Interviewer: Our subject is the surface that a 77-residue minibinder covers on an SCP domain-containing protein from Meloidogyne.

Target sequence: MYSIIILLIFITNAMALDQAGRDAVVYWHNYFRAELVAGRVKNKTGEFLPKAKDMMQMYFSLELEKQAQAWADKCTYSHSDPYGNYGENFYAYARMDNDSAAIEYVVKGWWSELIYRGALGPYPGQDCVAFDAAQNNRGIGHWTQLAWWETNQVGCGIGRCPKYKSYVVCQYKPPGNVYTACVYHAGEPCTSCPNSCNETSKLCLDPKYVSTTTGTTKTLLNTSKAPNTPTTKISKPTTGTTKTLLNTSKAPNTPTTKISKLLTTSQKATTVETKTDIPKSDDCCDSSSSDEDD

Starting binder: MDFFPEDGWGPYIPFELEGKELLAREPFGDADDPENRKVKIVLDVDNEDNYVKFTFAEKEAYDEFVEILYELNEEYL

Predicted complex (target, then binder):
């Protein structure tokens, strides 16, 4: 028979991510960081971003998780710290996903800023991928935090809000996106950490989380292992494109069907407003119609 | 970091349409309010003032449109 005190303790602990969600936080952050380290990440230009010599492995932080969860529960859709004591990414969407699915979706979403906006690589003769005014103006600040070499602690929370059933907040230490600092330094993997390199991921290890023997510390996930399903083949690496994972979960012939559905549902719009510099034809322009492709 | 201005619009939903990368946004507000039954699609990711905005009278039509956008976004990711 449980006392009311034990029940109250259980209720207060129900606000955190489940363990699969926590594992997904660490896994997906380190997955993308390892892809960047290895030189497998294409910029929007089609050129590969340089390999990273100093990329730290990220470790779970209970402090950051609790703080992120408390903020996410407020459903404010805003940043929590005006002073920059920690880094913060957030994303909100309407679908109710379980914790690990929500984490996977938003980390992929944040990383995708690189694909559709692009990053500025190091200037000629430099190894620094700079976070300067030009980089900040790219609008890729979620990506630059994910790729921030010095950041080695992460914790996330998920708010279940009235509209956005998956409001994800992740917090980071040390904070990334420090103006005039480097996102990371180009070079051969682990050359900045020759004595503390993960042999598989080529991420730099923090000695605080690694013992001289195996298995007794907060051992973090290898980038080759999915946290939810260690016995299934979920850990297949995405090489060069993130699109491969989505294609295996979706019917290949649906792109034409989904575009057709988008066009059909757009015809149910009551108004269509256009703001553009595109020259208009005098004989054509029925922008109030939903029968045009968007 | 917060990269959507406080203008009543929600986060960006990137997707691809006929080889072009586009950004959609829906309002922060609930679609039970008719004023929130709108979607803005940026036609040029480098010029966010270049957009098409759809407004829906019916919540069901809005919800169907947004659901398809999230499905296209999953394929993009």

What does that surface offer?

Designer: The target presents aromatics such as Y91, Y105 and Y116, a helix bearing K258 and L262, and a strand around E273 that pairs with a binder strand. Every structure and outcome here is a computational prediction, with no assay behind it.

Interviewer: The first candidate has I to L at binder position 13 and F to W at 65. I13 grazes the target's Y91, while F65 rests on its L262, T265 and S266. What's the verdict?

Designer: Unfavourable, with weaker predicted binding and no reliable pose. Tryptophan may be too bulky against that helix, though either mutation could be responsible.

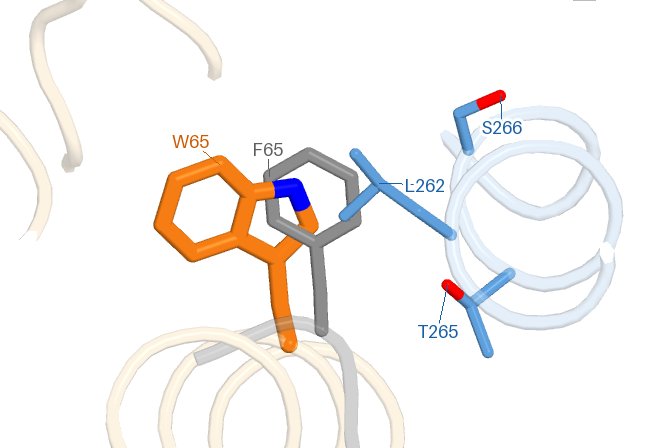
F to W at position 65, overlaid on the earlier pose near L262, T265 and S266, with the old side chain gray, the new one orange and target residues blue. The close-ups each come from a single predicted structure, whose polar contacts are dashed; the text follows the consensus of the predictions, so the two can differ.

Interviewer: Take M to N at position 1 and N to H at 50. M1 makes backbone hydrogen bonds with the target's H79 and E88 and touches N177; N50 touches its T276. Does this weaken binding?

Designer: Yes, in the prediction, and the binder's placement becomes uncertain. Asparagine could make the same backbone bonds, so the cause is unclear.

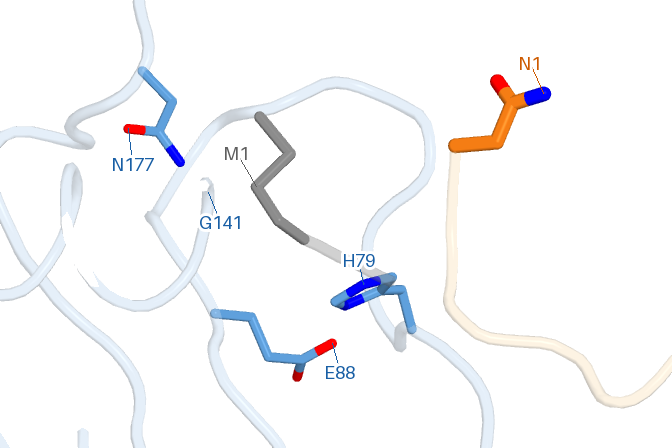
M to N at position 1, overlaid on the earlier pose near target H79, E88 and N177.

Interviewer: Would I regret ordering P to A at position 14 with L to P at 69? P14 lies against the target's Y116, and L69 against its L262.

Designer: Probably; computed binding gets worse, with no trustworthy pose. I suspect proline, which lacks a backbone NH, disrupts the binder's helix.

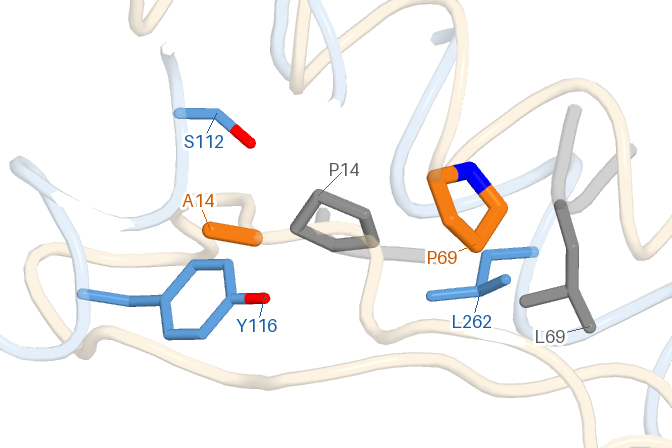
P to A at position 14 and L to P at 69, with target Y116 and L262.

Interviewer: Consider N to S at position 73 and E to S at 74. Both touch the target's Y105, N73 with a hydrogen bond, and E74 forms a salt bridge with its R95. Is this a stronger binder?

Designer: Yes, predicted stronger, so it becomes the working design. S73 keeps the Y105 contacts and S74 hydrogen-bonds to R95. The pose shifts: binder Y12 and Y70 gain hydrogen bonds to target R117 and A94, while binder F4 and P14 lose packing. Smaller side chains may let the helix settle differently.

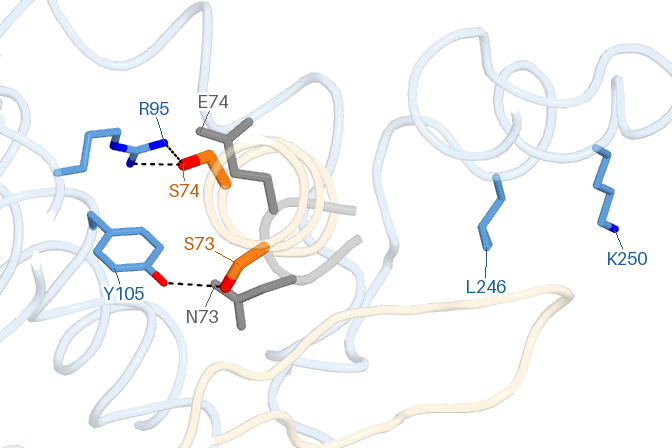
N to S at position 73 and E to S at 74, with target R95 and Y105.

Interviewer: Any benefit from E to Y at position 26 with L to R at 77? E26 pairs with the target's K163, and L77 leans on its Y105 and K108.

Designer: None. It's a large predicted liability, and no dependable pose emerges. Arginine beside K108 may bring repulsion, though the pair isn't separated.

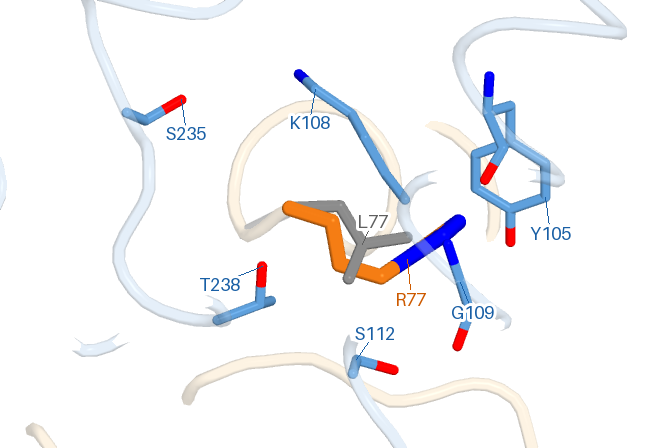
L to R at position 77, overlaid on the earlier pose near target Y105 and K108.

Interviewer: What's the verdict on S to E at position 74 with E to D at 75? S74 hydrogen-bonds to the target's R95, and E75 bridges to its K258.

Designer: Favourable: modelled binding improves, and both carry forward. E74 regains the R95 salt bridge and Y105 packing, while D75 holds K258. Matching both positive residues with acids plausibly outweighs the hydrogen bonds lost at binder Y12 and Y70.

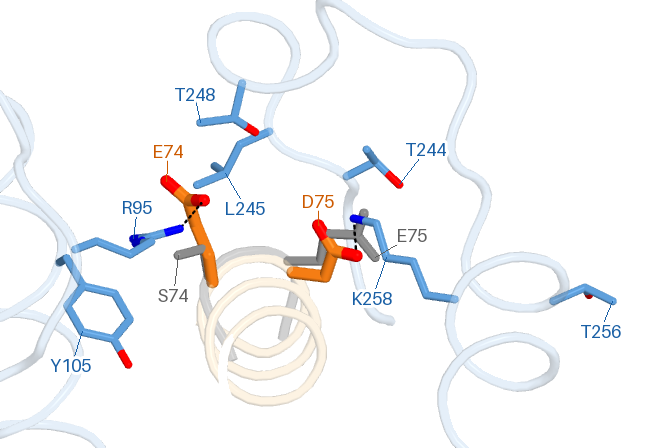
S to E at position 74 and E to D at 75, with target R95, Y105 and K258.

Interviewer: I wonder whether P to K at position 11 with D to N at 75 makes a weaker binder. P11 sits on the target's Y91, and D75 pairs with its K258.

Designer: Yes, far weaker by prediction, without a credible pose. Losing proline's ring against the tyrosine, the charge opposite K258, or both could explain it.

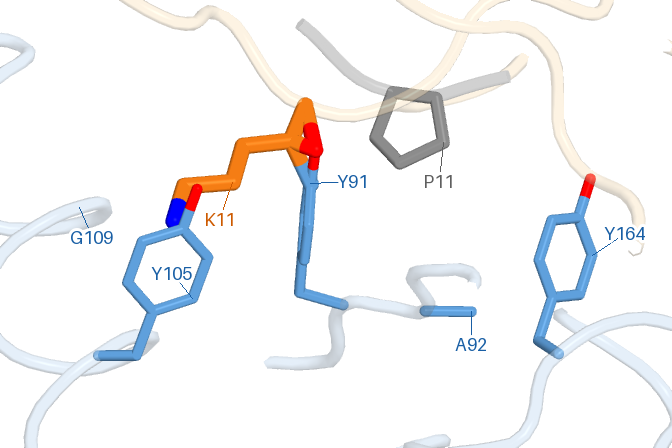
P to K at position 11, with target Y91, A92 and Y105.

Interviewer: Would I regret E to Q at position 26, K to E at 53 and E to Q at 74? The old residues form salt bridges with the target's K163, E273 and R95, respectively.

Designer: Not really; predicted binding is about the same, and the working design stays. Q26 only brushes the target. E53 faces E273's like charge but keeps its backbone pairing. Q74 hydrogen-bonds to target R95 and D97, and binder E67 picks up an R95 salt bridge, perhaps compensating.

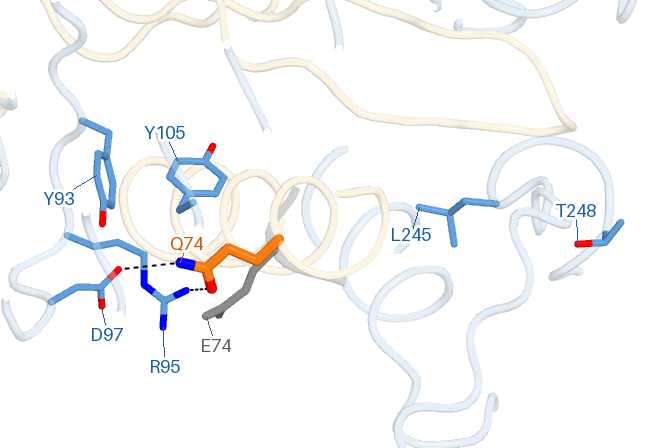
E to Q at position 74, with target R95, D97 and Y105.

Interviewer: Do L to K at position 23 and E to H at 26 beat the working design? L23 touches the target's Y116, and E26 pairs with its K163.

Designer: No, computed binding is far weaker, and the pose is unresolved. Since position 26 tolerates losing its charge, I suspect lysine spoils a hydrophobic contact with Y116.

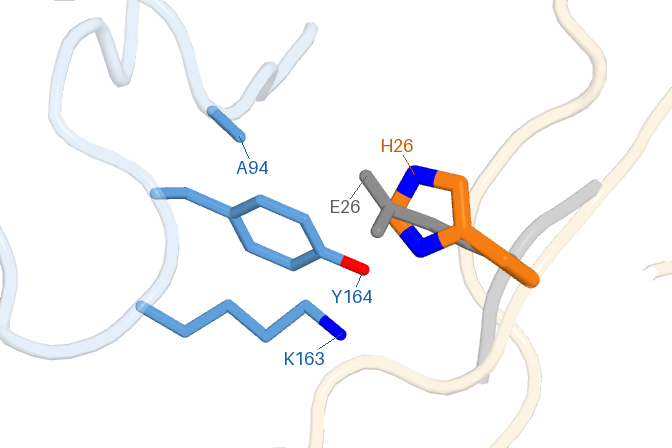
E to H at position 26, overlaid on the earlier pose near target K163 and Y164.

Interviewer: Any benefit from I to P at position 13 with D to P at 75? I13 skims the target's Y91 and Y105, and D75 bridges to its K258.

Designer: None; the predicted loss is large, with no convincing placement. Prolines may distort the binder's strand and helix, and the charge facing K258 disappears too.

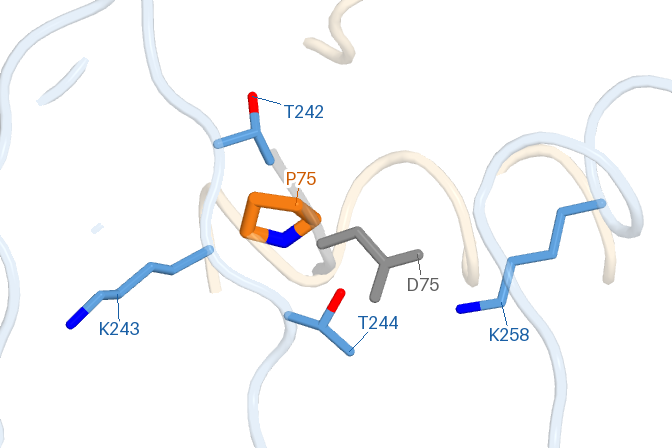
D to P at position 75, overlaid on the earlier pose near target T244 and K258.

Interviewer: What about E to Y at position 26 with D to E at 63? E26 pairs with the target's K163, while D63 has no lasting target contact.

Designer: Favourable: predicted binding improves, giving a new working design. Y26 lies against target K163 and Y164, E63 still makes no steady contact, and binder E67 meets target R95. Aromatic packing plausibly repays the lost salt bridge, though it isn't isolated. This also points to R77 as the earlier tyrosine candidate's problem.

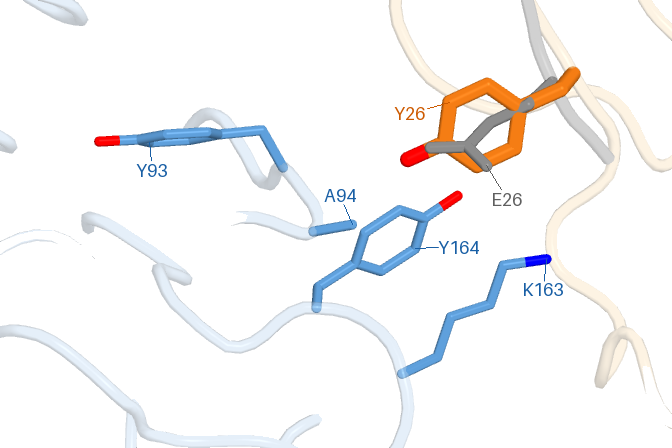
E to Y at position 26, with target A94, K163 and Y164.

Interviewer: Do F to A at position 3 and V to W at 45 weaken binding? F3 rests on the target's F90, and V45 on its Y116.

Designer: Yes, greatly, in the model. A3 merely grazes target H142, W45 still meets Y116, and binder D2 gains contact with target H79. Losing the aromatic contact probably hurts, though tryptophan's bulk may contribute.

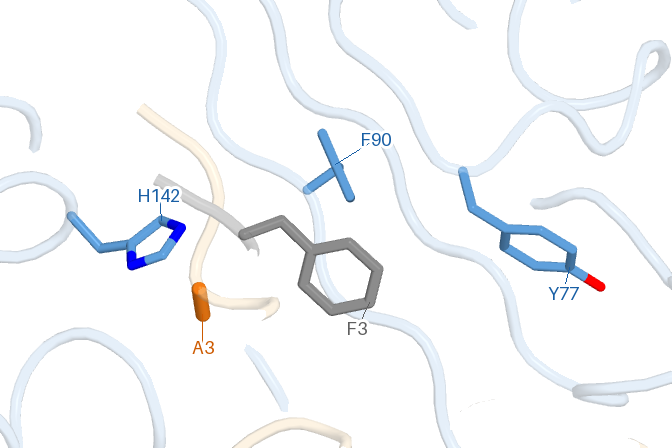
F to A at position 3, with target Y77, F90 and H142.

Interviewer: Would I regret E to P at position 21, A to S at 31 and N to A at 50? E21 touches the target's Y116 and N50 its T276; A31 has no stable partner.

Designer: No, expected binding improves, and all three join the working design. P21 stays on Y116, while S31 lightly touches target K163, and A50 brushes target K275 and D277. Proline may suit the aromatic face, but these contacts don't clearly explain the gain.

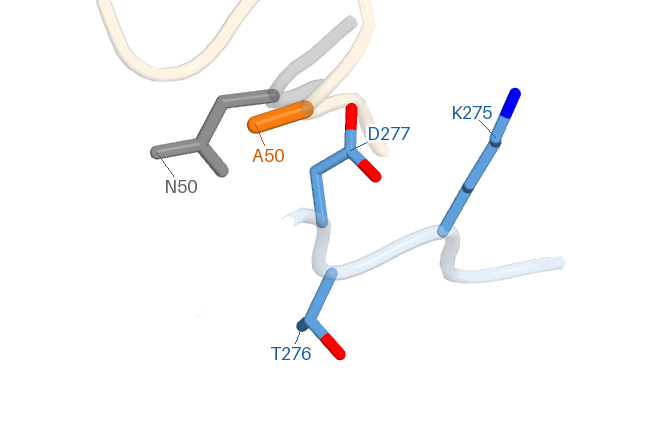
N to A at position 50, with target K275, T276 and D277.

Interviewer: Do I to L at position 68 and Y to L at 70 give a stronger binder? I68 meets the target's K261 and L262. Y70 covers its Y93, A94 and R95, hydrogen-bonding to A94's backbone.

Designer: No, predicted weaker. L68 keeps the same partners. L70 retains Y93 and R95, with a backbone hydrogen bond to R95, but loses A94, which binder Y26 picks up. Tyrosine's ring and hydroxyl may fit there better.

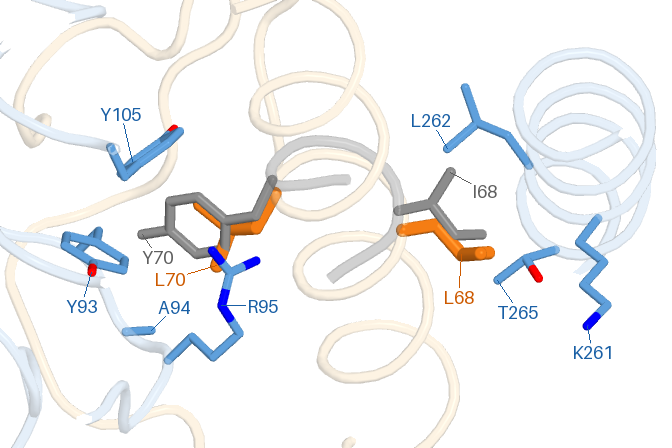
I to L at position 68 and Y to L at 70, with target Y93, R95, K261 and L262.

Interviewer: Any benefit from D to Y at position 30 with D to Q at 46? D30 just reaches the target's K163, and D46 bridges to its K44.

Designer: None. It's a large computed liability. Neither new residue holds a target contact, and the pose shifts toward target I259, L262 and L263, losing contacts with Y91 and Y116. The acids may help orient the binder.

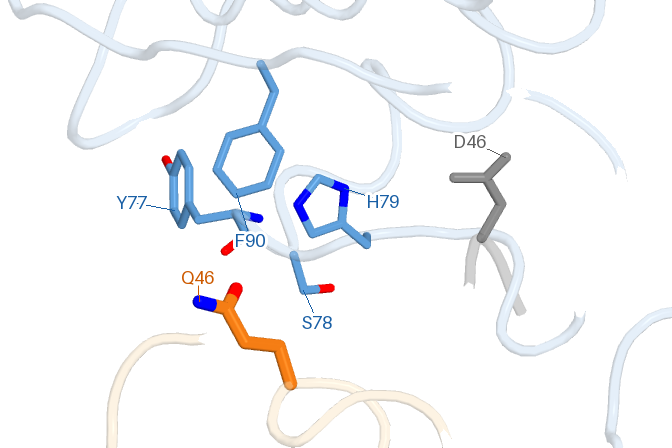
D to Q at position 46, with the old binder overlaid on the new pose near target Y77, H79 and F90.

Interviewer: Which design comes out best?

Designer: The working design that gained P21, S31 and A50, also carrying Y26, E63, S73 and D75. It is predicted to bind far better than the start, with a confident interface.

Final sequence: MDFFPEDGWGPYIPFELEGKPLLARYPFGDSDDPENRKVKIVLDVDNEDAYVKFTFAEKEAYEEFVEILYELSEDYL

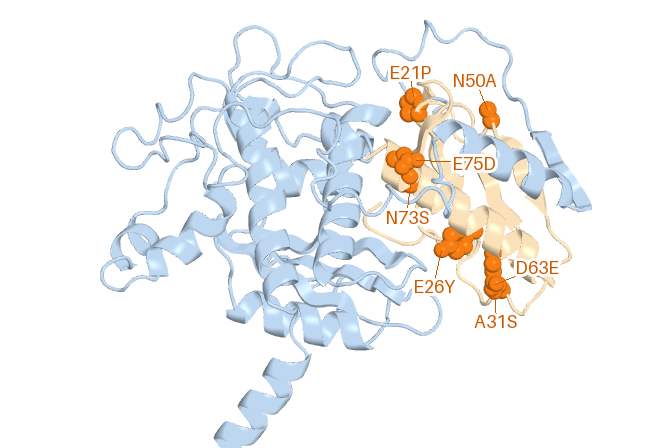
The whole final complex, with the target pale blue, the binder pale orange and side chains that differ from the start as orange spheres.

Interviewer: What does this target want from a binder?

Designer: The predictions favor nonpolar side chains on its tyrosines: binder P11 on Y91, and P14, P21, L23 and V45 on Y116. They favor aromatics at binder positions 3, 26 and 70. Binder F65, I68 and L69 cover target L262, while binder residues 51, 53 and 55 pair with the target's strand through their backbones.

Acids at binder positions 46 and 75 suit target K44 and K258, and position 74 accepts an acid or another hydrogen-bonding partner for R95. Although mutations always came in groups, the predictions argue against prolines at binder positions 13, 69 and 75, positive charges at 11, 23 and 77, and tryptophan at 45 or 65.